# Designing a minibinder for 6-phosphogluconolactonase

The target is 6-phosphogluconolactonase.

Target sequence: MKQSIYESAEQLNQQFASRIAGLLEQGIAETGRASLVVSGGRTPQGMFKQLSEMDIDWSKVVITLADERWVPLSDDASNEKMVREHLLVNKASQASFVGLKNSAEQATDGVAQCNQAFDSIPTPFDVLILGMGEDGHTASLFPCSEQLSQGLDLSNQSHYIAVQPTTAPNWRMSLTLRALLDSKNTFVHLVGDSKRQVFEQALAGDDETEMPIRAVLKQSDVELVWAP

Starting binder sequence: SEPTTGEKLFNKMLEVLKEFGVDLEKIKDDIKKMKEYGKGFVYHKFFNTLKEALINYYKALGYSDKEAEEKAKKIMYEVQKFGEEVIS

The predicted pose of the binder on its target:
């Protein structure tokens, strides 16, 4: 598999952001629109800042999330809040954003509305950026969750699944595996030695229920983007 | 040397238990199990053990099933918040 290894997070942030911008421009040139799917957390924030300053026609870009915590949008745990604060600024403020959190009180009741909103997102996704937990989860496809097998089931027609993780608070709304695989360019963005070791463990085994990221690694052309 | 993710999680769990006034001697066998689960990537077993230990602890103090579950849930939330930070 392809691996882009950088000397530092700062070098990674600049070069990865430039590459993402180029892929989005290519999508715009090919079809008139492009889609960018991102994950939350601290790892992407520096790269988001660099990307937000890139000179592309952001009015033709749709940005959405791979997963979301089912919390109010004002909550610090909200991925939408983080993306609006770090990515939907500067030049990228002109991009369209499709969030996952809606008015349904419970995440499970919100799936239908998420699927309806999905229709506005260009597919296959031009760029999908995933993280990985030390437990091998990606998006909100958590090991040992009751919903994992349904989330990994390629016959599942839903683009989204509500997941209750055991190891973290809050219900989640996550893209299903089927939806994640419908991507032109898939990246796993990791920083630090600990995440690198877990990623190598993911490559060394086959059990997708043990480490759900394996389902993506085995069924798509994933590129690792990593710095110490 | 840098503590592992499991060591960080175990130490945080002890800190939270003390902050909530839990008598650690009354759940010491469960704490030993959780220390072992923290050494592997079996974090699910870690959190399930903690939840059951807390529910049983509060029931032994005389709380109803519902009250014990609510008290355990508050502690679980604080440990899970930290767990997400270090596992994710």

All structures and outcomes here come from computation, and none has been measured in an experiment.

## The binder's fourth helix

Problem: Binder Ile87 rests against target Glu134 and Asp135 and shares a backbone-to-backbone hydrogen bond with Glu134. What does I87P do?

Solution: The mutant ranks far worse than the starting sequence, which remains the working design. No reliable bound arrangement is predicted. Proline lacks an amide hydrogen and restricts the backbone, so it probably disturbs the helix end that meets Glu134.

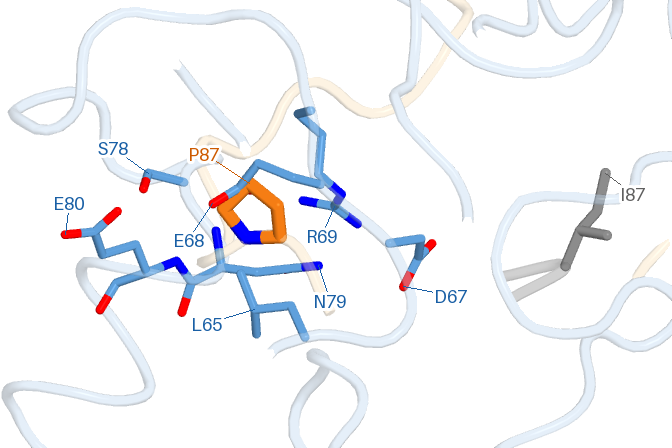
I87P laid onto the earlier design's pose, with the old side chain gray, the new one orange and target residues, including Asp67, Glu68 and Arg69, blue. Here and below, any dashes link polar atoms that lie close in one sampled model; the text follows the consensus of the predictions, so the two can differ.

Problem: Binder Gln80 hydrogen-bonds to the backbone of target Thr166, while binder Glu84 forms salt bridges with target Arg69 and Arg172. Both lie against target Ala168 and Pro169. How do Q80R and E84Q fare together?

Solution: They rank far worse, and the binder cannot be placed with confidence. Removing a negative charge and adding a positive one near two arginines is probably unfavorable, though neither mutation can be blamed individually.

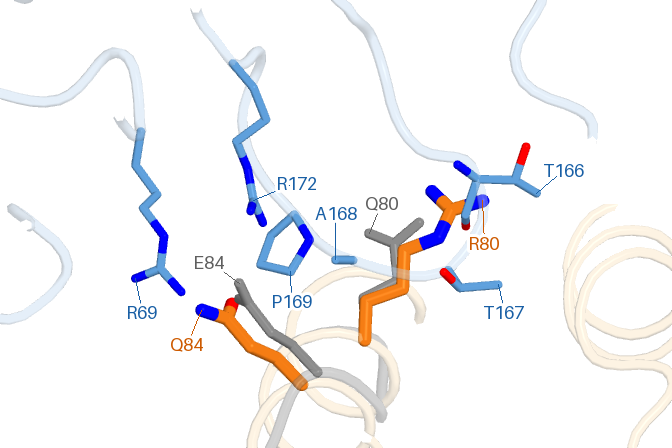
Q80R and E84Q laid onto the earlier design's pose, with target Arg69, Thr166 to Pro169, and Arg172.

Problem: Binder Lys81 only grazes target Pro169, whereas binder Ile87 sits against target Glu134 and Asp135. What follows from K81I with I87A?

Solution: This pair ranks worse and yields no dependable model of the complex. The shorter side chain at 87 may give up useful packing, but this mutant cannot separate that from the lost lysine.

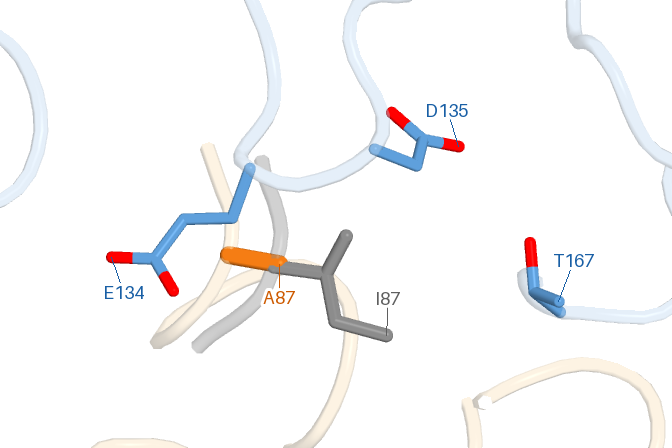
I87A beside target Glu134, Asp135 and Thr167.

## The first and third helices

Problem: In the first helix, binder Thr5 touches and hydrogen-bonds to target Glu134. In the third, binder Phe47 leans on target Thr167. What happens with T5V and F47L?

Solution: The result ranks far worse, with its position on the target uncertain. Valine has no hydroxyl to offer the glutamate, and leucine lacks the broad aromatic face. Either loss could be responsible.

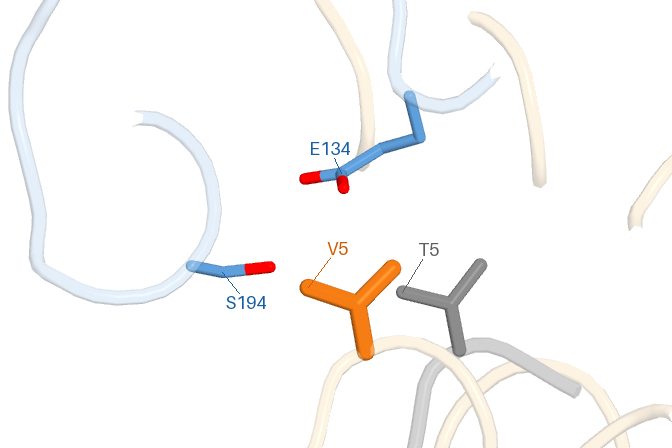
T5V with target Glu134 and Ser194.

Problem: Binder Tyr43, in the third helix, brushes target Glu134, Asp135 and Thr167. Does removing its hydroxyl through Y43F matter?

Solution: The ranking is about the same, so the working design keeps tyrosine. Phe43 makes faint contact with Asp135 and Thr167, and the hydroxyl appears to contribute little here.

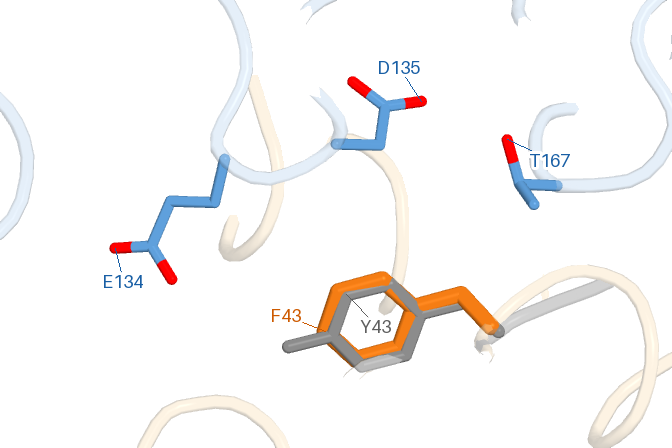
Y43F near target Glu134, Asp135 and Thr167.

## The C-terminal tip

Problem: The binder's terminal residue, Ser88, hydrogen-bonds through its backbone to target Lys195. What is the effect of S88G?

Solution: This mutant ranks better and becomes the working design. The hydrogen bond gives way to light contacts with target Gly133, His137 and Lys195. These do not explain the gain, although glycine's flexibility may let the chain end settle more easily.

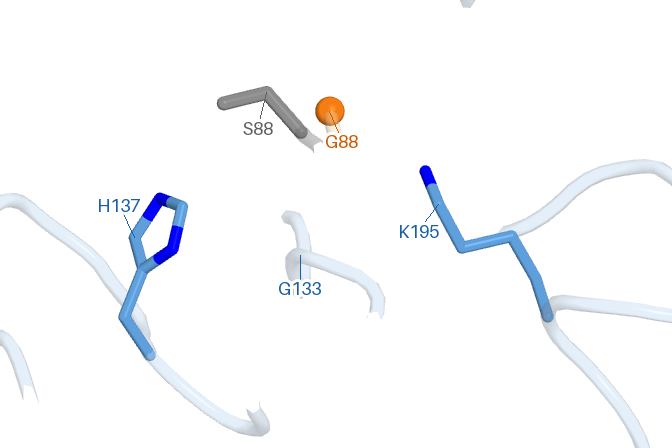
S88G with target Gly133, His137 and Lys195.

Problem: Next to the new glycine, binder Ile87 retains its backbone bond to target Glu134 and its packing against Glu134 and Asp135. What does I87A do alone?

Solution: It ranks worse. Ala87 preserves both interactions with Glu134 but no longer reaches Asp135. This suggests that isoleucine's nonpolar bulk adds something beyond the backbone bond.

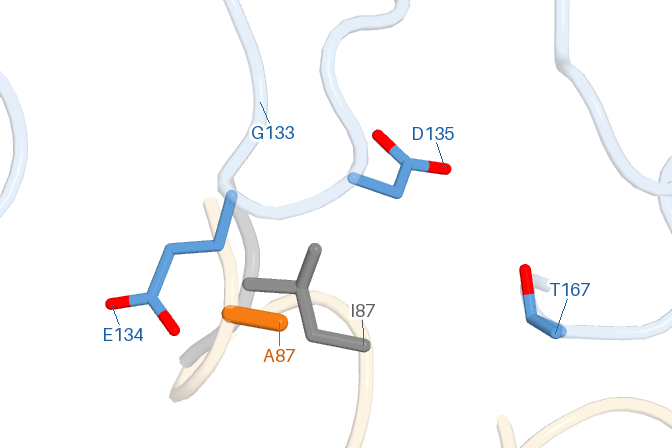
I87A with target Gly133, Glu134, Asp135 and Thr167.

## Aromatic residues in and near the third helix

Problem: The ring of binder Phe47 lies on target Thr167. How does a small polar amide compare, in F47N?

Solution: Asparagine ranks far worse, and no trustworthy placement emerges. Threonine carries a methyl group as well as a hydroxyl, and a broad nonpolar ring probably covers it more effectively.

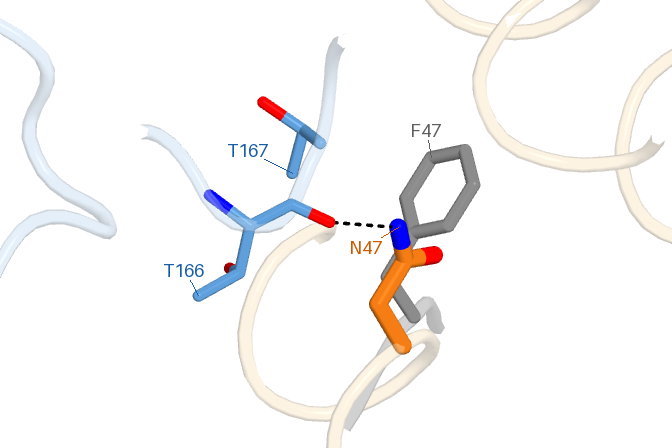
F47N beside target Thr166 and Thr167.

Problem: In the working design carrying Gly88, binder Tyr43 presses against target Glu134 and hydrogen-bonds to it. What does Y43F do in this setting?

Solution: Again the ranking is essentially unchanged, and the mutation is not kept. Phe43 loses the hydrogen bond but rests on Glu134 and Asp135, while binder Phe41 gains contacts with target Gln201 and Met211. The changes may offset each other, or each may be worth little.

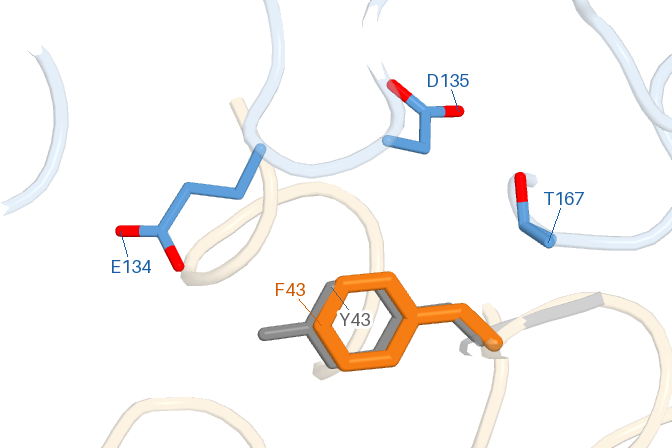
Y43F alongside target Glu134, Asp135 and Thr167.

Problem: Binder Phe47 still covers target Thr167. What about F47K, which brings a long, positively charged side chain?

Solution: The mutant ranks far worse, without a credible docked arrangement. A flexible chain is probably a poor substitute for a flat ring, and its charge may be costly to shield from water.

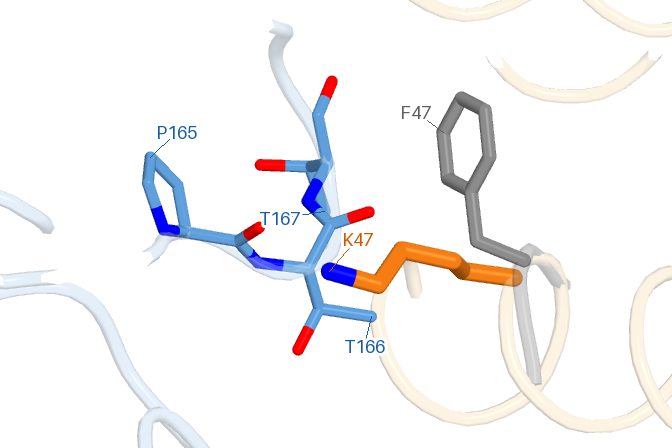
F47K laid onto the earlier design's pose, with target Pro165, Thr166 and Thr167.

Problem: Binder Tyr43 hydrogen-bonds to target Glu134, and binder Phe47 contacts target Thr167. What happens when Y43F and F47N are combined?

Solution: The combination ranks worse and is set aside. Phe43 lies against target Glu134 and Asp135, while Asn47 touches Thr167 and hydrogen-bonds to the backbone of target Thr166. The single mutants point to the missing ring at 47 as the likely cost, which the new bond apparently does not repay. Why the drop is milder than with F47N alone is unclear.

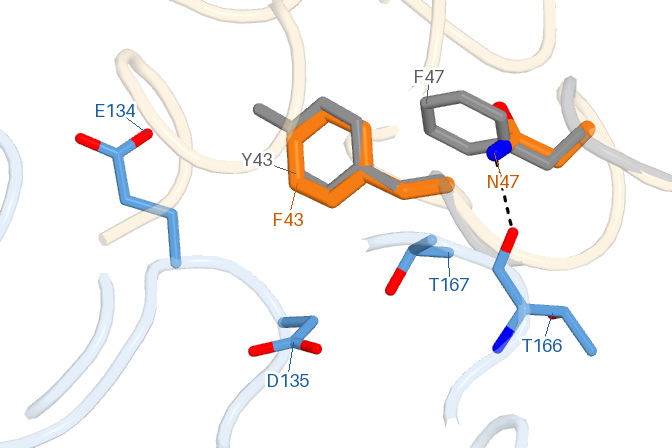
Y43F and F47N with target Glu134, Asp135, Thr166 and Thr167.

Problem: Binder Phe41 sits in a loop and makes only glancing contact with target Glu134. What comes of trimming it with F41A?

Solution: The mutant ranks better, so Ala41 joins Gly88 in the working design. Alanine has no persistent contact with the target, which leaves the gain unexplained by contacts. Perhaps the loop is easier to accommodate without a bulky ring.

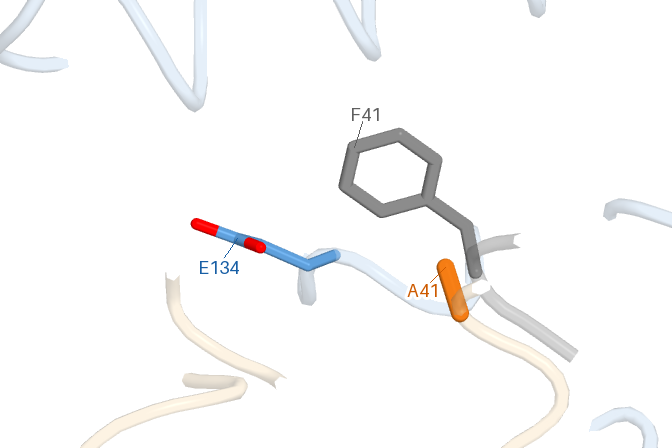
F41A with target Glu134.

## Facing the target loops around Glu134 and Pro169

Problem: Binder Glu84 pairs with target Arg69 and Arg172 and lies over target Ala168 and Pro169. How does E84Y fare?

Solution: Tyrosine ranks far worse, and the complex is no longer modelled with confidence. Being neutral, it cannot form the salt bridges. The earlier mutant containing E84Q also lacked this charge, consistent with the carboxylate being important.

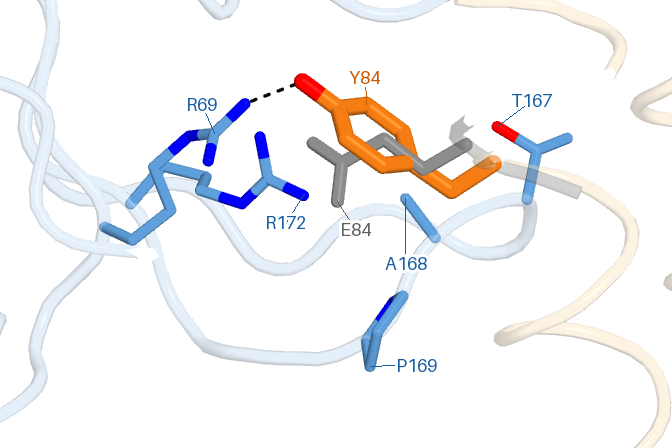
E84Y with target Arg69, Thr167, Ala168, Pro169 and Arg172.

Problem: Binder Ile87 continues to span target Glu134 and Asp135. With Ala41 now present, what does I87A do?

Solution: Once more it ranks worse, and isoleucine stays. Ala87 keeps the backbone bond and packing with Glu134 but loses Asp135. Seeing the same pattern in another background strengthens the inference that side-chain reach matters here.

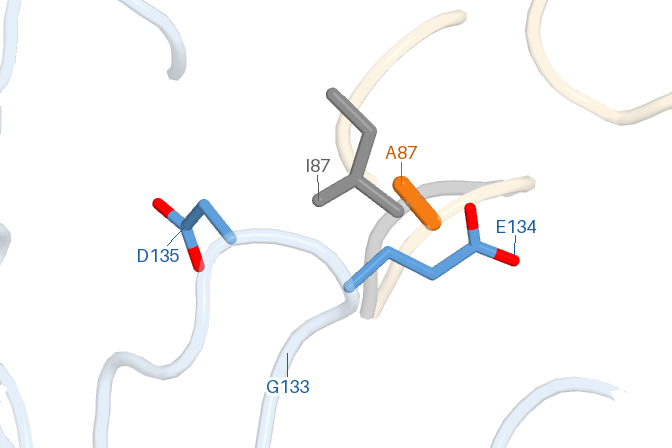
I87A beside target Gly133, Glu134 and Asp135.

Problem: Binder Tyr43 now rests on target Glu134 without a hydrogen bond. Binder Gln80 bonds to the backbone of target Thr166 and contacts target Ala168 and Pro169. What results from Y43F with Q80L?

Solution: The pair ranks better, and both mutations enter the working design. Phe43 stays against Glu134. Leu80 gives up the hydrogen bond and lies along target Thr167, Ala168 and Pro169, whose methyl groups and ring carbons plausibly suit a nonpolar partner. Since Y43F alone makes little difference in earlier backgrounds, Q80L is the likelier source of the gain, although it is not tested alone.

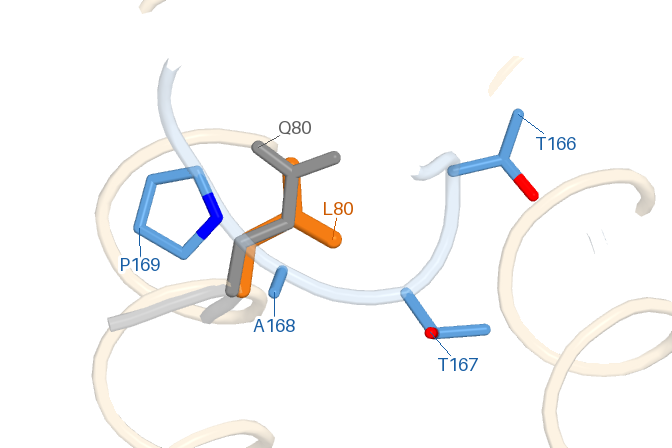
Q80L with target Thr166, Thr167, Ala168 and Pro169.

## The interface as a whole

The best design carries F41A, Y43F, Q80L and S88G. It ranks far better than the start, and its interface is predicted with confidence.

Final binder sequence: SEPTTGEKLFNKMLEVLKEFGVDLEKIKDDIKKMKEYGKGAVFHKFFNTLKEALINYYKALGYSDKEAEEKAKKIMYEVLKFGEEVIG

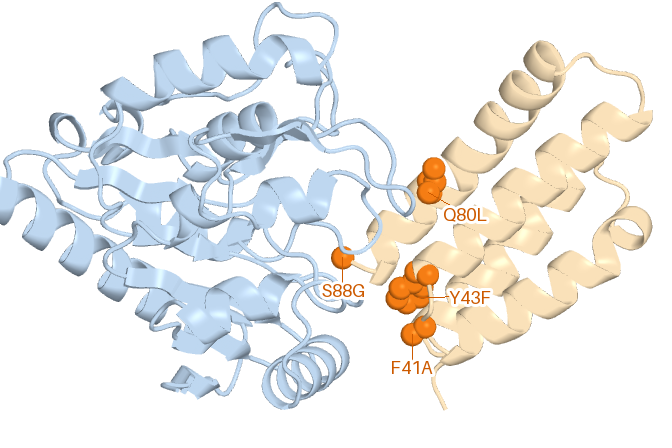
The whole final complex, with the target pale blue, the binder pale orange and side chains that differ from the start as orange spheres.

Along the target loop from Thr167 to Pro169, the predictions favor nonpolar cover. Binder Phe47 supplies an aromatic ring against Thr167, and Leu80 appears well suited to the whole stretch. Binder Tyr77 also contacts Pro169, though it is never varied. Beside this patch, the predictions favor a negatively charged glutamate at binder position 84, facing target Arg69 and Arg172.

At target Glu134 and Asp135, the favored partner is binder Ile87, which combines a backbone hydrogen bond with branched, nonpolar bulk. Binder Thr5 hydrogen-bonds to Glu134, although its individual worth is untested, and position 43 accepts either tyrosine or phenylalanine. Small residues are preferred at binder positions 41 and 88, with the Gly88 backbone bonding to target His137 in the final model.

For predicted binding, the changes to avoid are proline or alanine at 87, loss of the ring at 47 and loss of the negative charge at 84.